Target, a YaaL family protein from Xylanivirga thermophila: MQRSIASILNNIKDGFKLDIKDAGREEYDDETLDFLDEIKQAREEWIAAQNFFENATDPDLIDYAIYRIEATRRRYMYLIKQAKKADLEDKFILIQ

Starting design, an 87-residue minibinder: SEAKEIVERMISLFEEVVESDDPETISEISQAFNNEYEELFWLVFESEDDEEDEEEEEEEEELLELAYKAWLMLLDVIKERRLRAAS

Folding the sequences together gives this model.
């Protein structure tokens, strides 16, 4: 479907520099926009974890930072996979 | 393949980190490595909807797994250097 999962994923990838709620309001209901915003937040947390690692010098904080990067990566990737599944496709399918 | 090109750039970045002593340079290279990993993730993930070539999909998924393991190794290298510099 043309404004389907593929369109949403492209918007998510390109829209990390834009506010997803403003960009997608006309085509998606509030639950979908909240989910897309959650994906954006998960990516920001992953980037923040990477930045924390860059500045960590205490051995315990370096170990913590590595675990934090992995945890945030897993959540980000999980949310992207959920966006692909049929539940979001059903919400995004326009009559075409 | 575009996935192979990304992994080749990531390997080159890893080698640059190994050869560098400058913390700022290491940080810049590490950030470039992270960006390439995210680009690879999206490339592989977007191609899963493409039904063209199962062998190519398997290769791309293997490359993503290899890149992730290399990323973990990079973090360990940086950690080891910081601990040695602190002694």

All structures and effects on binding described here were computed by a prediction model rather than measured in a laboratory.

## Mutant 1

F45N/D49A/I78V yielded a binder with about the same predicted affinity as the starting design, which remained the baseline. F45, on binder helix 2, had rested against target L9, I80 and K84, whereas N45 met target K81. Position 49 stayed marginal, and V78 preserved the nonpolar contact with target F53. A new salt bridge between binder E39 and target K13 may have helped offset the loss of the aromatic ring.

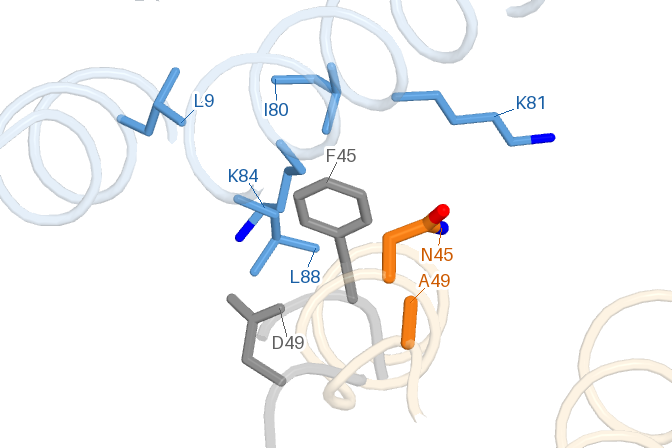
F45N/D49A near target L9, I80, K81, K84 and L88, with old side chains in gray, new ones in orange and target residues in blue. The close-ups each come from a single predicted structure, whose polar contacts are dashed; only those that persist from model to model count as bonds in the text.

## Mutant 2

Under F41L/W42Q/R82L, predicted affinity went down sharply, and the mutations were discarded. In the baseline, binder F41 and W42 covered a largely nonpolar patch including target L9, M77 and I80. W42 also hydrogen-bonded to target Y76, and R82 to the backbone of target F53, E54 and A56. The mutant could not be placed reliably on the target, so disruption of these contacts could only be inferred.

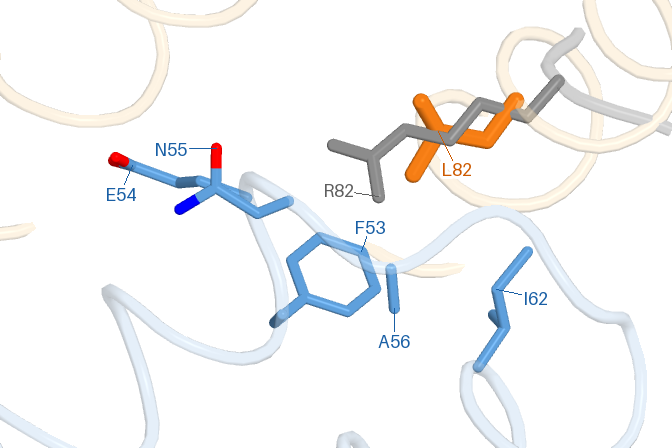
R82L, superimposed on the baseline pose, near target F53, E54, A56 and I62.

## Mutant 3

With Q31R/K79R/R82K, predicted affinity rose, and this mutant became the baseline. Binder Q31 had only grazed target E54, but the longer, positively charged R31 formed a salt bridge with it. On helix 3, R79 kept the salt bridge to target D63 and extended to I66, while K82 preserved the backbone hydrogen bonds and lay against target F53. Better charge pairing and packing plausibly both contributed, although no mutation was tested alone.

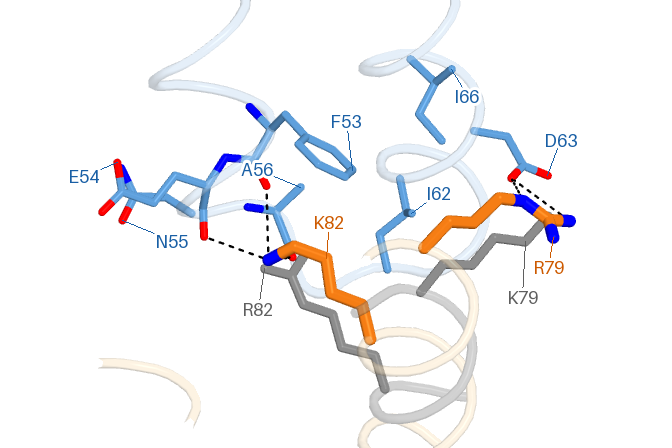
R82K/K79R near target F53, E54, A56, I62, D63 and I66.

## Mutant 4

The predicted affinity conferred by N34A/F41M far exceeded that of the baseline, and both mutations were carried forward into a new baseline. A34 gave up a hydrogen bond to target Q50, which binder W71 now contacted while also hydrogen-bonding to target E70. Where F41 had met target M77 and I80, M41 additionally reached W46, R73 and Y76. Flexible methionine may have fitted this surface better than a rigid ring, and alanine may have made room for W71, but their effects were not separated.

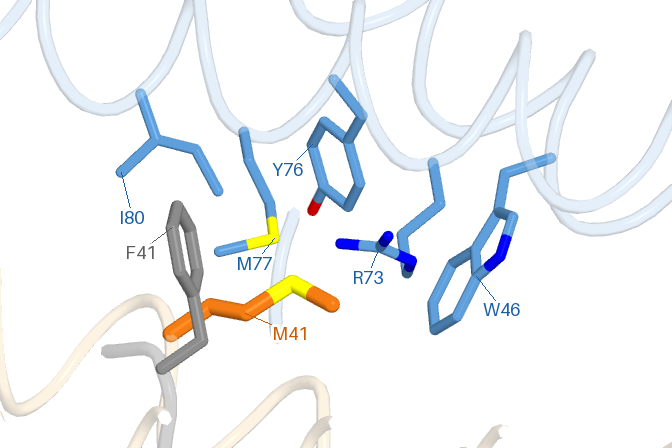
F41M among target W46, R73, Y76, M77 and I80.

## Mutant 5

A34L/V44A/K82R was predicted to lower affinity substantially and was not kept. L34 pressed against target W46 and Q50, while binder M41 lost target R73 and binder W71 lost its hydrogen bond, suggesting that the added bulk disturbed the central packing. Unlike K82, R82 bonded to the target backbone only at F53, although arginine had also reached E54 and A56 in the starting design. Position 44 made no lasting contact in either form.

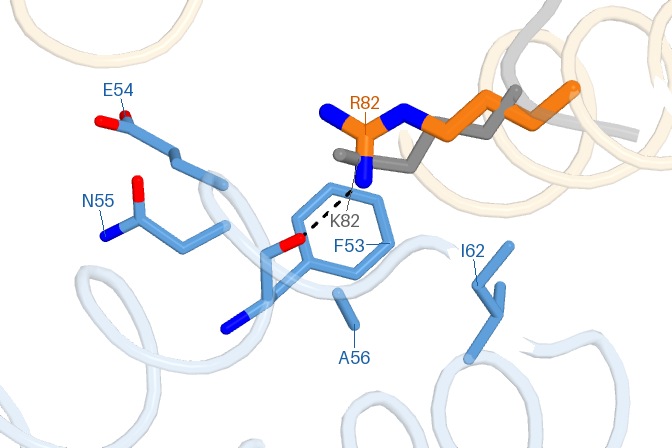
K82R beside target F53, E54, A56 and I62.

## Mutant 6

The binder was altered by E51L/W71M/R79V. Its predicted grip was thereby greatly loosened, and the baseline was retained. Binder W71 had spanned target W46, Q50, I69 and R73 and bonded to E70, whereas M71 reached only R73. V79 made nonpolar contacts but could not pair with target D63, and loop position 51 stayed off the interface. The binder also shifted on the target, consistent with the loss of anchoring side chains on helix 3.

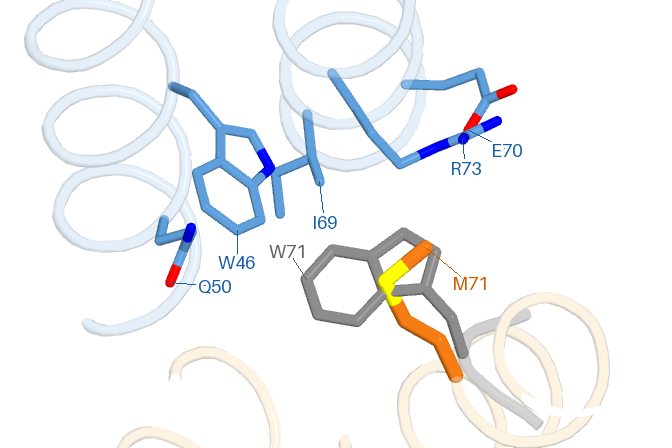
W71M among target W46, Q50, I69, E70 and R73.

## Mutant 7

A34E/L75M yielded a binder predicted to be looser than the baseline and was set aside. E34 leaned against target Q50 without finding a salt bridge, and M75 kept target F53 and I69 while exchanging E70 for I66. As with leucine at position 34, binder M41 lost target R73 and binder W71 lost its hydrogen bond, so crowding was again a possible cause.

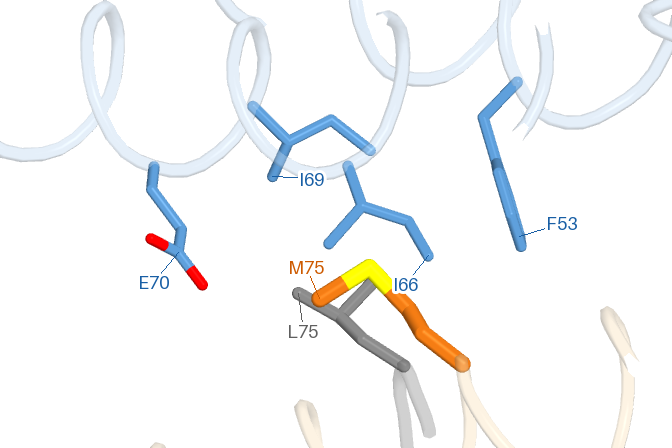
L75M near target F53, I66, I69 and E70.

## Mutant 8

Under E48W/D49W/K82L, computed affinity went down steeply, and the baseline stood. The tryptophans found contacts around target K81, K84 and D87, but the salt bridge from binder E48 to target K84 disappeared. L82, lacking a side-chain donor, lost the hydrogen bonds to the target backbone and retained only target I62. The added bulk apparently could not replace these polar interactions.

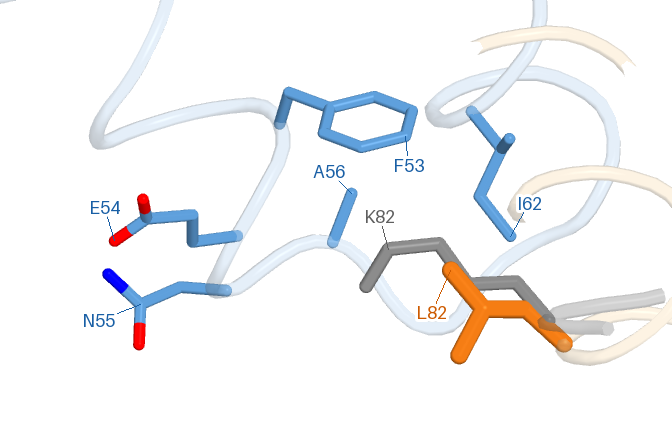
K82L beside target F53, E54, A56 and I62.

## Mutant 9

With S27Q/Y68Q/L72R, predicted affinity stayed about where it was, and the baseline was unchanged. Q27 still touched target E54 and Q68 still touched target R73, although the hydrogen bonds from these positions to target E54 and R74 were lost. R72 only brushed target E70 despite their opposite charges. The lost interactions therefore appeared to be of modest importance.

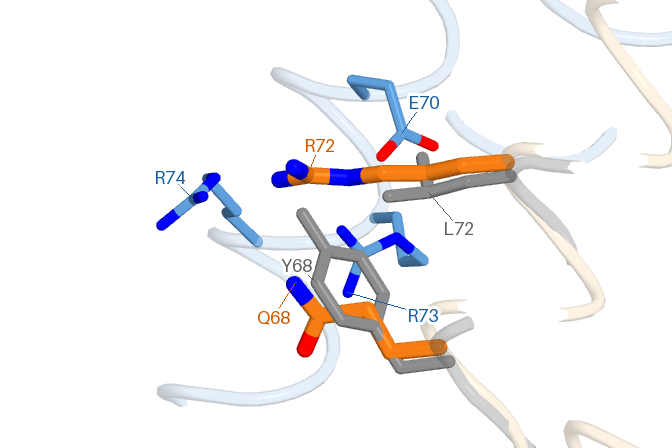
Y68Q/L72R near target E70, R73 and R74.

## Mutant 10

The modelled affinity conferred by E38K/D49H/L72S trailed far behind that of the baseline, which was kept. Binder E38 had formed a salt bridge with target R43 and a hydrogen bond with target Y76. K38 lost both and placed a positive charge beside the arginine, while nearby binder W42 also lost its bond to Y76. Neither H49 nor S72 engaged the target consistently. Charge reversal was a plausible, though not isolated, cause.

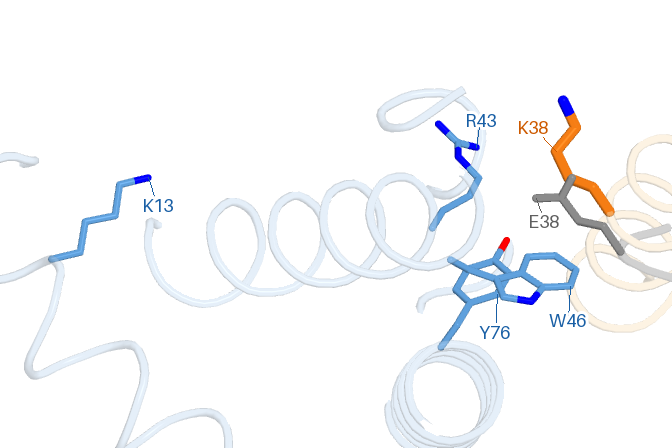
E38K near target K13, R43, W46 and Y76.

## Mutant 11

Y68Q/W71Q was predicted to lower affinity and was not adopted. Q68 stayed against target R73, but Q71 only skimmed target W46 and R73, giving up the broad coverage of the indole ring. Because Y68Q had been tolerated in mutant 9, albeit alongside other mutations, loss of the tryptophan was the likelier explanation.

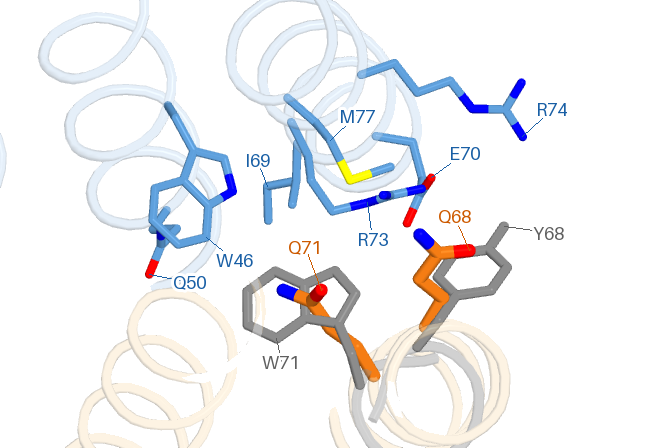
W71Q/Y68Q near target W46, Q50, I69, E70, R73 and R74.

## Mutant 12

The binder was altered by R31M/L83W. Its modelled hold on the target was much weakened, and neither mutation was kept. Uncharged M31 could not maintain the salt bridge to target E54, while W83 contacted only target P59, as leucine had. Binder M41 also lost target W46 and R73, suggesting that changes at this end of the interface unsettled its centre.

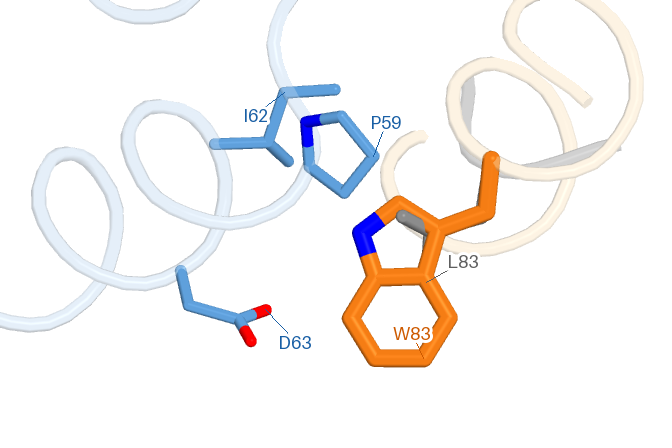
L83W near target P59, I62 and D63.

## Mutant 13

S27V/E48W/Y68A yielded a looser binder in the prediction, so the baseline was retained. V27 and A68 lost the hydrogen bonds to target E54 and R74, respectively. W48 traded the salt bridge with target K84 for a backbone hydrogen bond and contact with K81, K84 and K85. Since mutant 9 had tolerated losing the same hydrogen bonds, the missing salt bridge or the accompanying reduction in binder M41 packing may have mattered more.

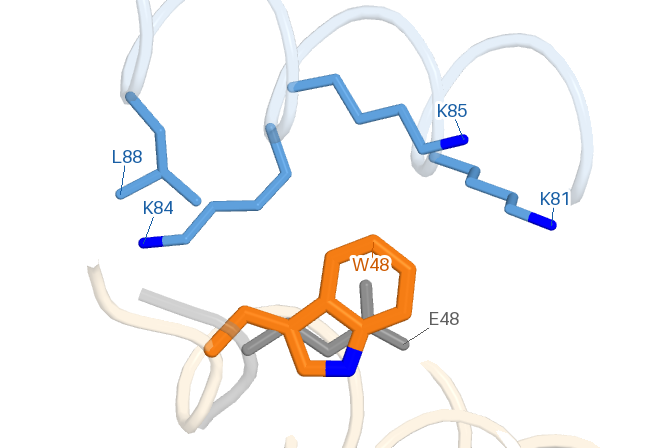
E48W near target K81, K84, K85 and L88.

## Mutant 14

Under F45I/E48L, predicted affinity went down, and the mutations were dropped. I45 kept target I80 and K84 and added M77 and K81, but L48 made only glancing contact with target K84 and L88. As in mutants 8 and 13, wider packing in this region did not appear to compensate for removing the acidic partner of K84.

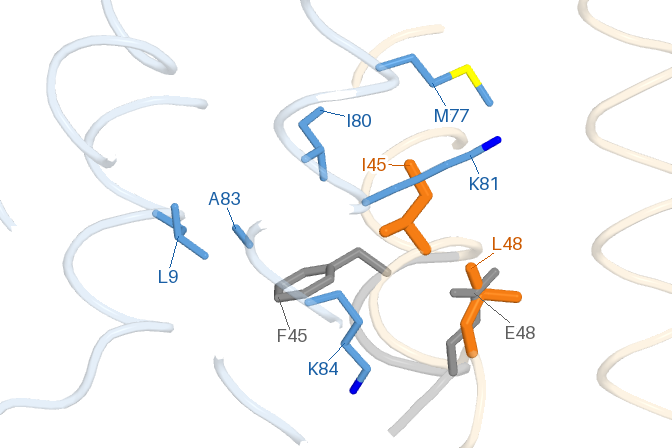
F45I/E48L near target M77, I80, K81 and K84.

## Mutant 15

With A34G/Y37L/D49G, computed affinity fell, leaving the baseline in place. Binder Y37 had lain against target R73, whereas L37 met target W46, and binder M41 and W71 lost R73 as well. G34 scarcely reached the target, and G49 removed an acid close to target D87. Weaker enclosure of R73 offered one explanation, and the tendency of glycine to destabilize helices another.

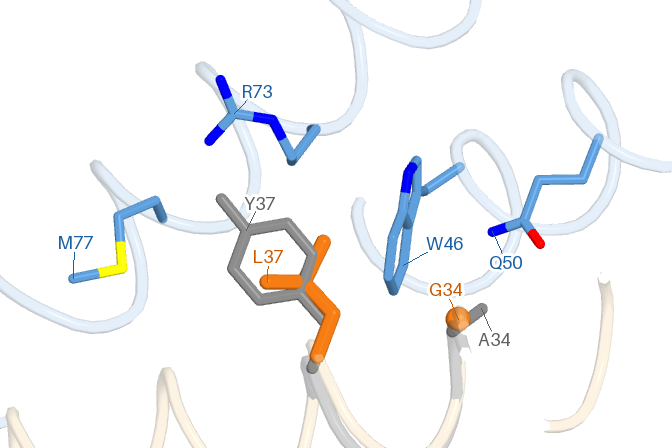
Y37L/A34G near target W46, Q50, R73 and M77.

## Mutant 16

The predicted affinity conferred by E38I/D49E/L72E fell far short of that of the baseline, and the mutant was discarded. I38 touched target W46 but could form neither the salt bridge to R43 nor the hydrogen bond to Y76. E49 was peripheral, and E72 lost contact with the similarly charged target E70. Together with mutant 10, this suggested a need for an acid at binder position 38, although both mutants also changed positions 49 and 72.

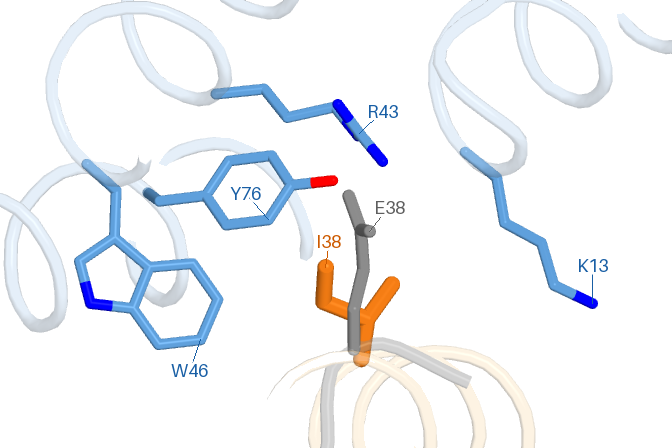
E38I near target K13, R43, W46 and Y76.

## Mutant 17

F45L/L72I/I78E was predicted to reduce affinity greatly and was not carried forward. L45 kept target I80 but exchanged K84 for K81, and I72 only grazed target I66. E78 placed a carboxylate against target F53 and close to E54, and the salt bridge between binder R31 and target E54 disappeared. Because valine had been tolerated at position 78 in mutant 1, the introduced charge was a likely contributor.

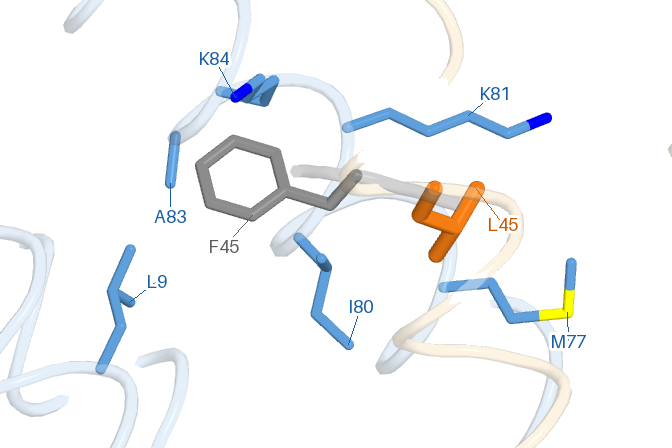
F45L near target M77, I80, K81 and K84.

## Mutant 18

The binder was altered by S27K/V44I/K82E. Its predicted grip was thereby loosened considerably, and the baseline was kept. K27 hydrogen-bonded to the backbone of target E54, and I44 made slight contact with target K84. E82 lost the hydrogen bonds to the backbone of target F53, E54 and A56. These residues lay where a target helix ended, and the exposed carbonyls there presumably suited a positive donor better than an acid.

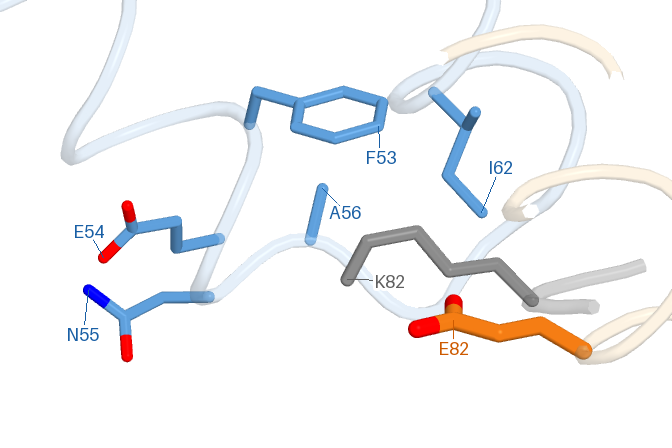
K82E beside target F53, E54, A56 and I62.

## Final design and target preferences

The best design was mutant 4, which carried Q31R/N34A/F41M/K79R/R82K relative to the start. It was predicted to bind far better than the starting design, and its interface was modelled with confidence.

Final sequence: SEAKEIVERMISLFEEVVESDDPETISEISRAFANEYEELMWLVFESEDDEEDEEEEEEEEELLELAYKAWLMLLDVIRERKLRAAS

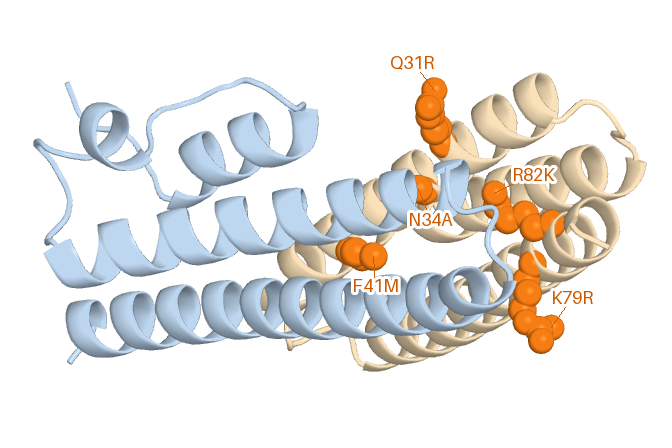
The whole final complex, with the target in pale blue, the binder in pale orange and side chains that differ from the start as orange spheres.

The predictions favored a binder whose helices 2 and 3 enclosed the target surface around W46, R73, Y76, M77 and I80. This core was best served by flexible methionine at binder position 41 together with small alanine at 34, surrounded by aromatic Y37, W42 and W71. Contact between binder M41 and target R73 was lost in nearly every later mutant predicted to be weaker. Nonpolar binder L75 and I78 extended the packing over target F53.

Around the core, the predictions favored complementary charges: acids at binder positions 38 and 48 facing target R43 and K84, arginines at 31 and 79 facing target E54 and D63, and lysine at 82 bonding to the target backbone at F53, E54 and A56. Binder positions 27 and 68 appeared more permissive, as both accepted glutamine.

The predictions disfavored removing or reversing those charges, replacing binder W71 with a smaller residue, placing an acid at 78, and substituting larger residues or glycine at 34. Extra tryptophans at the edges of the interface did not make up for lost polar contacts. Because every mutant combined several mutations, these preferences for individual positions remained inferences.